The target is a putative ribosomally synthesized peptide with a nif11-like leader, from Prolixibacteraceae.

Target sequence, possibly one domain of the protein: MAINDAMKFIRESQKDYELRKQVNQCTPDDLFEKLKALGYEFDQSEFEESINMMHVKCQFEEQANQLMQTDMWFKMLLS

Starting antibody Fv, with heavy (HC) and light (LC) chains each numbered sequentially: VH: QVQLVESGGGLIQPGGSLRLSCAASGFTISDYLMSWVRQAPGKGLEWVSVIYSEVLAKYADSVKGRFTISRDNSKNTLYLQMNSLRAEDTAVYYCAREYSSFTSLDYWGQGTLVTVSS VL: QSALTQPPSASGSPGQSVTISCTGTSSDDVGINFVSWYQQHPGKAPKLMIYEASKRPSGVPDRFSGSKSGNTASLTVSGLQAEDEADYYCSSIDMKKAIQVFGGGTKLTVL

The predicted pose of the binder on its target:
């Protein structure tokens, strides 16, 4: 659930503008509860591990750059 | 315990080639982005290259076309093949492991010195 | 020329605080929110002290802190000790090339 949910969220947030829009409305304090309500249960360390696992499997520069931008976006939500 | 050990440095003439090795222990090298960073004597740190996967890597403009980063997962070892070496490539070369996908290098080797001189 | 500018030197007396700056050359060209800081003693490899502008890895004393404002990241070393005398480098991302860059380094002297 934890790693699998984080990886699913990463993939779906890259494709789904409306998902990103909903997540962008979160505060740091309510982010993970809102994600759980949307069907994604994971913590910050599980998100970071998932990014790293996906980064080392990138075959194209575009994939790697998009993953970097997703990670930056999510980390800004926590700040 | 995570450890990185570089080797293969030495004295080489301009135009020569050299391959650096970085043996990793305490973690699986293919699970992390791995980087080379160099430091010319008395100078600052300069990023050289990062490897993502066996088919994807990035390079600094100063070394692009001359240097190739690679790894051998069966030996848990990172490599830097350096061709067409120049005097300005003289530096201590460090390998380092990414802590996250944003250039945070949490473990470094001790470095290996490459001197390019006539 | 580095995309990240640091003062070449900084100094303080034991027990004082010193702040080292790291300024991007353009406000949108460098990921200032994702600056990392490295400490390097002579003849040794760099050590990660701060990541993501303000986070401290396990084992780094809390007298090392990071912050950011505008286009500038800062490393503050409080309660200075003799062993804090070292070179300090900031690093981040060139946002156009999606590659790592380092600042020029700051030599911190403890008087």

All structures and effects described here are a model's predictions, unverified by measurement.

The first mutant changes HC serine 53 to methionine. The serine hydrogen-bonds to the backbone of target Cys58. Introducing methionine sharply lowers predicted affinity, so the starting design remains the baseline. No reliable pose emerges, probably because the longer side chain cannot replace the hydroxyl's bond.

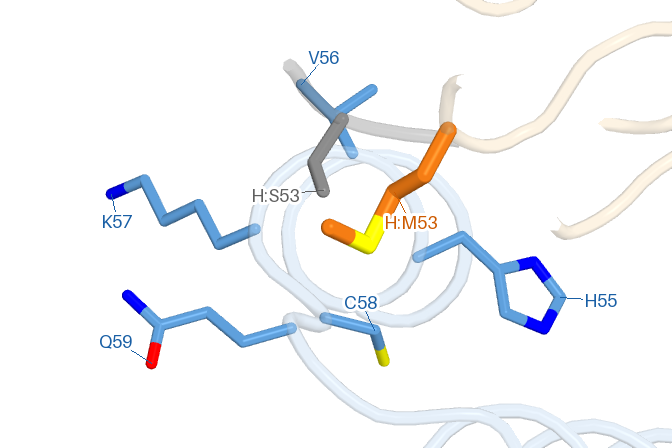
HC serine 53 (gray) to methionine (orange), with target residues His55 through Gln59 in blue. Here and below, any dashes link polar atoms that lie close in one sampled model; only those that persist from model to model count as bonds in the text.

Next comes HC serine 53 to tyrosine, again replacing the partner of target Cys58. The predicted outcome for binding is a steep decline. The pose is uncertain, and although tyrosine has a hydroxyl, its ring likely holds it too far out for a site suited to serine.

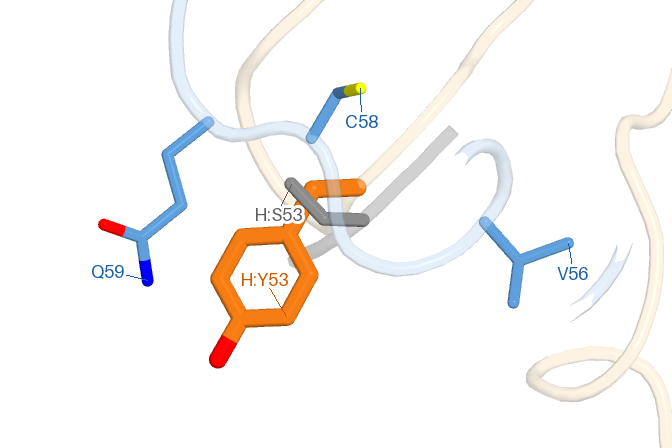
HC serine 53 to tyrosine, with target Val56, Cys58 and Gln59.

Mutating HC tyrosine 52 to aspartate replaces a ring that rests against target His55 and Ala64. This yields a binder expected to grip far less firmly than the baseline. The model cannot place it with confidence, and a short, charged side chain presumably covers this patch poorly.

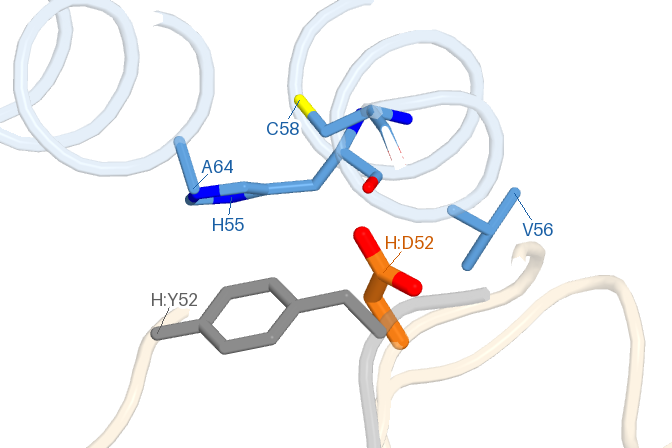
HC tyrosine 52 to aspartate, overlaid on the baseline pose, with target His55, Val56, Cys58 and Ala64.

HC tyrosine 52 to alanine swaps the same ring, beside target His55 and Ala64, for a methyl group. Under this mutation, computed affinity moves far downward. Again no dependable pose appears. Since alanine adds no charge, loss of the ring's packing is the likely common cause.

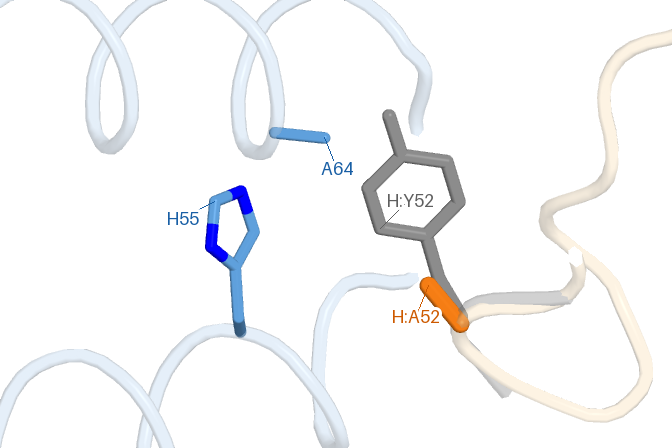
HC tyrosine 52 to alanine, overlaid on the baseline pose, with target His55 and Ala64.

In the third HC binding loop, serine 101 to isoleucine replaces a hydrogen-bond partner of target Asp71. This mutant's modelled grip is much looser than before. Its placement is unresolved, plausibly because a branched hydrocarbon crowds the carboxylate without bonding to it.

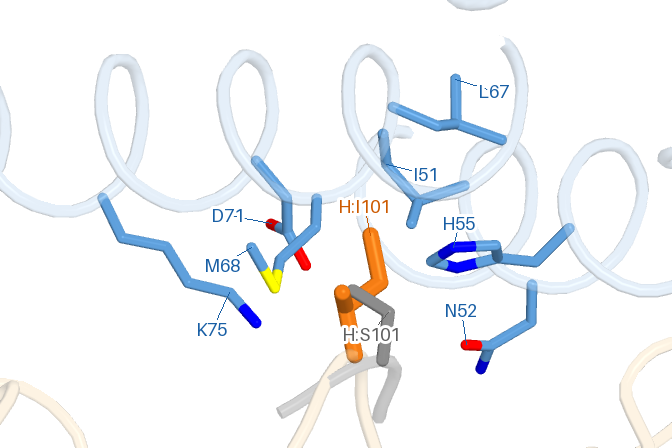
HC serine 101 to isoleucine, overlaid on the baseline pose, with target residues including Met68 and Asp71.

HC phenylalanine 102 to leucine exchanges a ring lying against target Met68, Asp71, Met72 and Lys75 for a smaller hydrophobic group. Introducing leucine raises predicted affinity, and this mutant becomes the baseline. The leucine has no consistent contact here, but HC Tyr99 gains a hydrogen bond to target Glu48, and HC Ser100 gains bonds to target Asp71 and Lys75. Less bulk may let the loop settle against these charged residues.

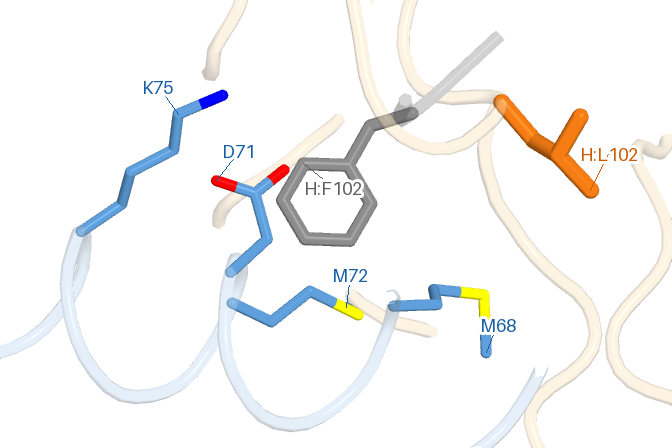
HC phenylalanine 102 to leucine, with target Met68, Asp71, Met72 and Lys75.

The next mutation is HC tyrosine 99 to arginine. The tyrosine leans on and hydrogen-bonds to target Glu48, while its backbone bonds to target Asn52. The computed outcome is an improvement, and arginine joins the baseline. It forms a salt bridge with Glu48 and keeps the backbone bond, suggesting that this acidic spot prefers a positive partner.

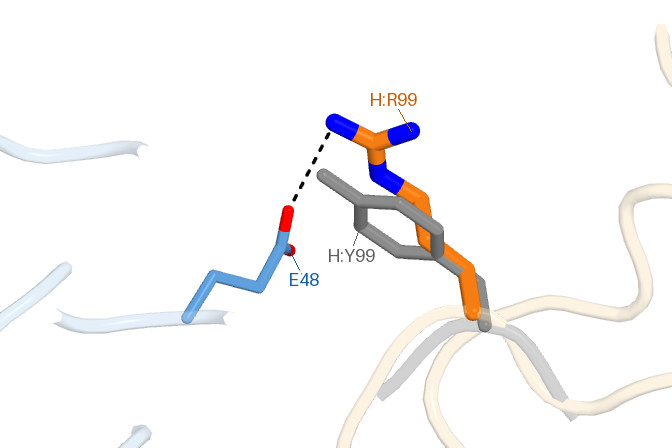
HC tyrosine 99 to arginine, with target Glu48.

HC tyrosine 32 to alanine shortens a residue that only grazes target Asn52 and Val56. The resulting binder is predicted to hold much less firmly than the baseline. Alanine still brushes Val56, but HC Arg99 loses its backbone bond to target Asn52. The ring may therefore brace the neighboring loop.

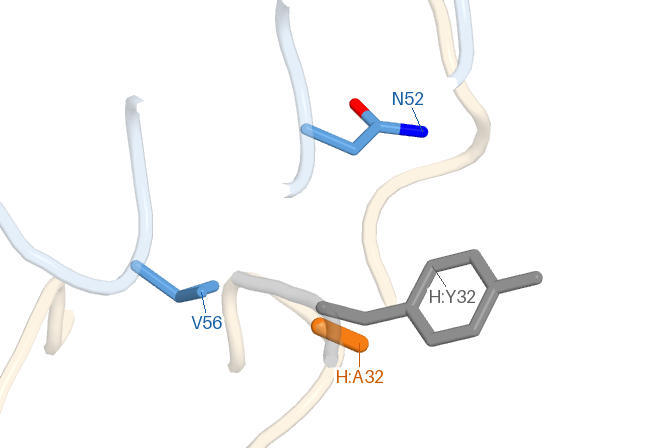
HC tyrosine 32 to alanine, with target Asn52 and Val56.

HC serine 100 to tyrosine alters a residue that sits against target Glu48 and hydrogen-bonds to target Asp71 and Lys75. With this mutation, modelled affinity drops steeply. Tyrosine makes only a backbone bond to Lys75. HC Arg99 loses its salt bridge, HC Ser101 its packing against target Met68, and LC Phe34 its contact with target Lys75, as though the ring pries the surfaces apart.

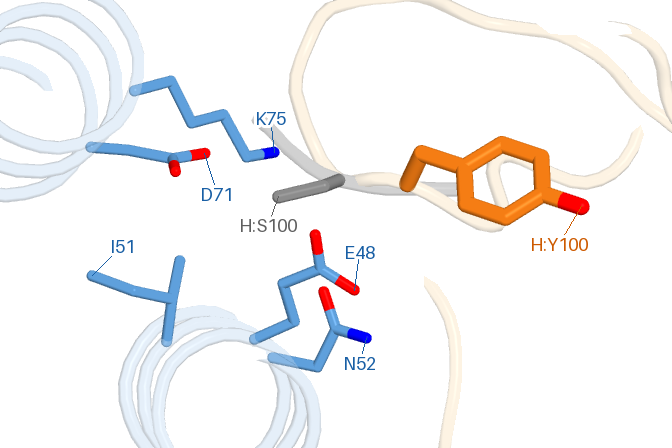
HC serine 100 to tyrosine, with target Glu48, Ile51, Asn52, Asp71 and Lys75.

HC valine 55 to phenylalanine enlarges a side chain touching target Gln59. The mutant's expected grip is looser than the baseline's. Phenylalanine meets the same glutamine and finds no new partner, so the contacts do not explain the decline.

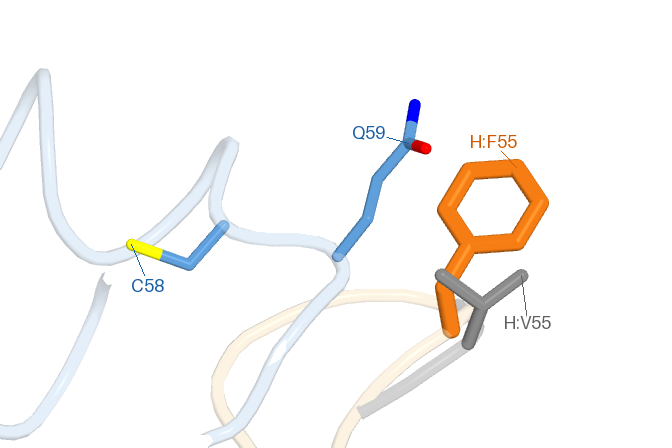
HC valine 55 to phenylalanine, with target Cys58 and Gln59.

HC serine 101 to isoleucine returns, now alongside HC Arg99 and Leu102. Here the serine nestles against target Met68 and Asp71 and hydrogen-bonds to the latter. Introducing isoleucine greatly lowers predicted affinity. The pose is once more uncertain, suggesting that the altered loop still needs a small hydrogen-bond donor here.

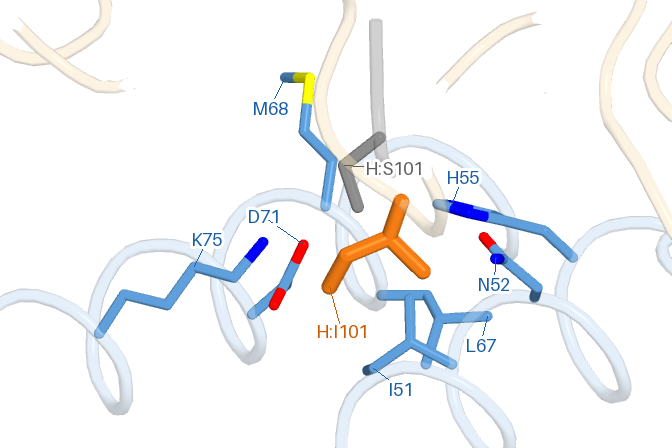
HC serine 101 to isoleucine, overlaid on the baseline pose, with target residues including Met68, Asp71 and Lys75.

HC lysine 58 to leucine replaces a residue that lies along target Glu61 and hydrogen-bonds to target Asn65. The modelled result is a large decline in binding. No trustworthy pose is found. Leucine offers neither a donor nor a positive charge, and this polar, acidic patch probably wants one or both.

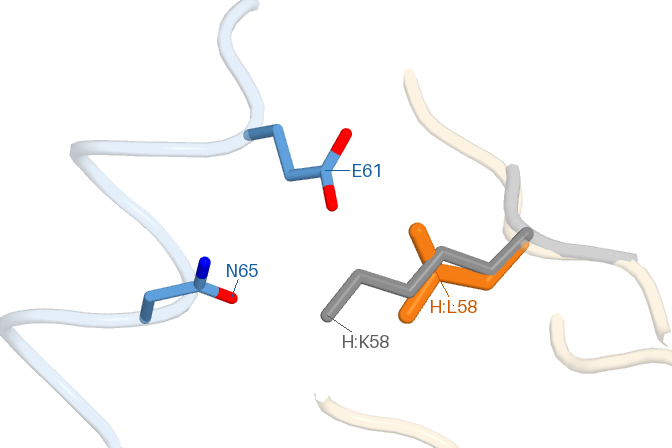
HC lysine 58 to leucine, overlaid on the baseline pose, with target Glu61 and Asn65.

LC asparagine 33 to serine trims a side chain in contact with target Met76. This yields a binder predicted to grip less firmly than the baseline. Serine still reaches Met76 and may cover less of it, but the contacts give no clear reason.

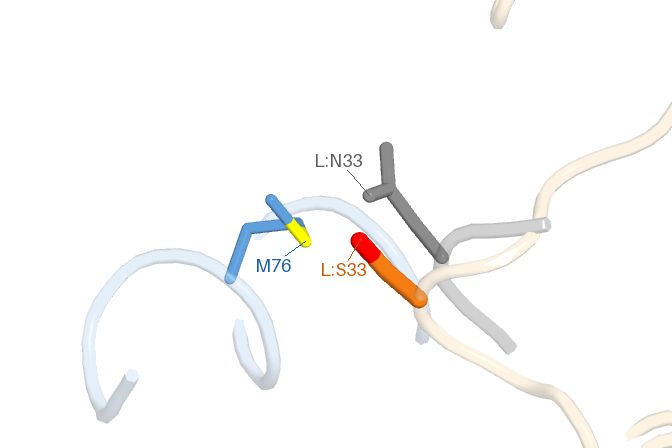
LC asparagine 33 to serine, with target Met76.

HC aspartate 31 to asparagine neutralizes a residue that skims target Asn52 and Val56. Under this mutation, computed affinity moves upward, and asparagine is carried into the baseline. The faint contacts are unchanged and do not account for the gain. Removing a negative charge might ease longer-range repulsion from a target that is acidic overall.

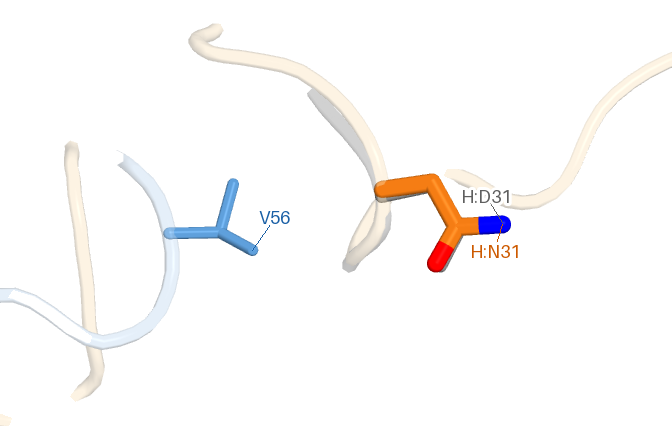
HC aspartate 31 to asparagine, with target Val56.

LC serine 54 to asparagine changes a position with no lasting target contact. The mutant's predicted grip is about as tight as before, and the baseline keeps serine. Asparagine also stays clear of the target, which likely explains the indifference.

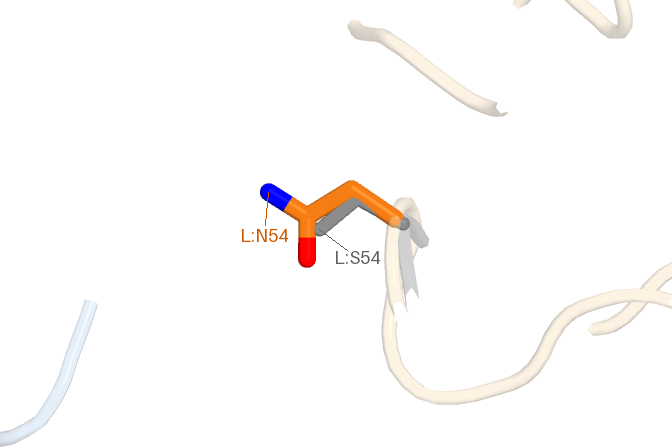
LC serine 54 to asparagine, with no target residue near enough to draw.

HC tyrosine 52 to isoleucine puts a branched hydrophobic group in place of the ring against target His55 and Ala64. Introducing it severely lowers expected affinity. Isoleucine instead meets target Asn24 and Met76 in a different pose, and LC Phe34 loses target Lys75. Taken with the aspartate and alanine mutants, this suggests that the site needs tyrosine's broad, flat shape as well as its nonpolar surface.

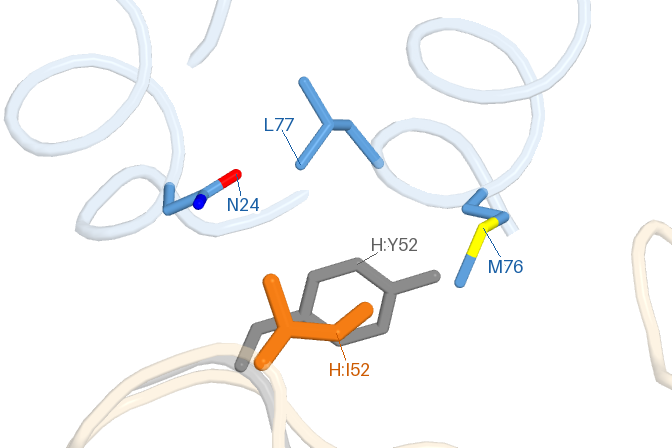
HC tyrosine 52 to isoleucine, with the baseline binder overlaid on the mutant's pose near target Asn24, Met76 and Leu77.

LC isoleucine 93 to valine takes one carbon from a side chain adjoining target Met68 and Met72. The computed outcome is essentially no change, and isoleucine stays. Valine reaches both methionines, so the extra carbon appears dispensable.

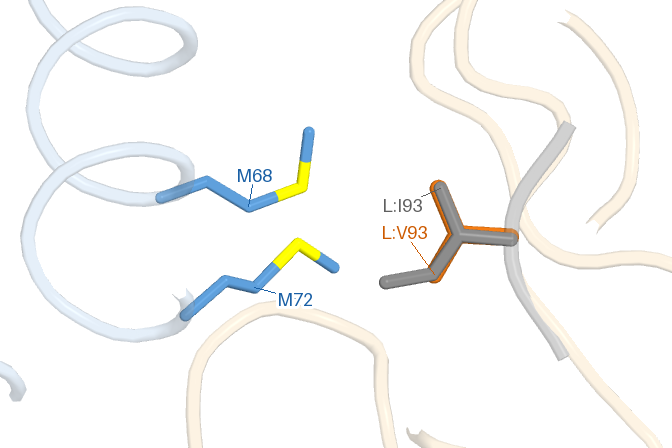
LC isoleucine 93 to valine, with target Met68 and Met72.

LC phenylalanine 34 to tyrosine adds a hydroxyl to a ring set against target Met72, Lys75 and Met76. This gives a binder modelled to hold less firmly than the baseline. Tyrosine retains those contacts and adds a hydrogen bond to the Met72 backbone. That bond may not repay the cost of stripping water from the hydroxyl in a largely nonpolar site.

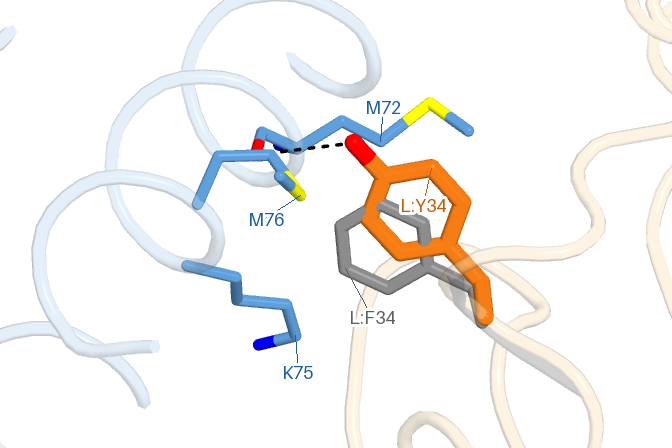
LC phenylalanine 34 to tyrosine, with target Met72, Lys75 and Met76.

The best design combines three HC mutations: aspartate 31 to asparagine, tyrosine 99 to arginine and phenylalanine 102 to leucine. It is predicted to bind far better than the start, with a confidently modelled interface in which HC Leu102 rests against target Met68.

Final sequence: VH: QVQLVESGGGLIQPGGSLRLSCAASGFTISNYLMSWVRQAPGKGLEWVSVIYSEVLAKYADSVKGRFTISRDNSKNTLYLQMNSLRAEDTAVYYCARERSSLTSLDYWGQGTLVTVSS VL: QSALTQPPSASGSPGQSVTISCTGTSSDDVGINFVSWYQQHPGKAPKLMIYEASKRPSGVPDRFSGSKSGNTASLTVSGLQAEDEADYYCSSIDMKKAIQVFGGGTKLTVL

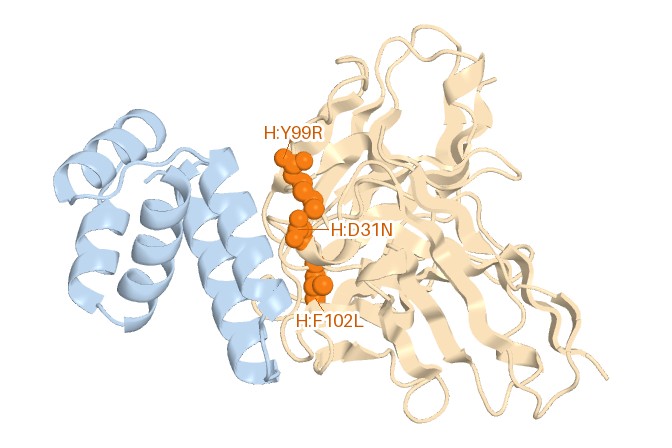
The final complex, with the target pale blue, the binder pale orange and side chains that differ from the start as orange spheres.

The predictions favor a third HC loop that matches the target's charged helical surface. HC Arg99 pairs with target Glu48, while the small hydroxyl side chains of HC Ser100 and Ser101 bond to target Asp71, with Ser100 also reaching target Lys75. Leucine is preferred to phenylalanine at HC 102, apparently because it lets its neighbors engage.

In the second HC loop, the model favors the Tyr52 ring against target His55 and Ala64, compact HC Ser53 at the backbone of target Cys58, and positively charged HC Lys58 beside target Glu61 and Asn65. HC Leu33 and Leu56 add packing nearby but are untested. At the rim, neutral HC Asn31 and aromatic HC Tyr32 are preferred despite their scant contact.

On the LC side, predicted binding favors nonpolar cover for target Met68, Met72 and Met76, supplied by LC Phe34 and either isoleucine or valine at LC 93, with asparagine rather than serine at LC 33. The changes the predictions advise against are bulky replacements for the hydrogen-bonding HC serines, loss of the rings at HC 32 and 52 or the amine at HC 58, phenylalanine at HC 55, and a hydroxyl on LC Phe34.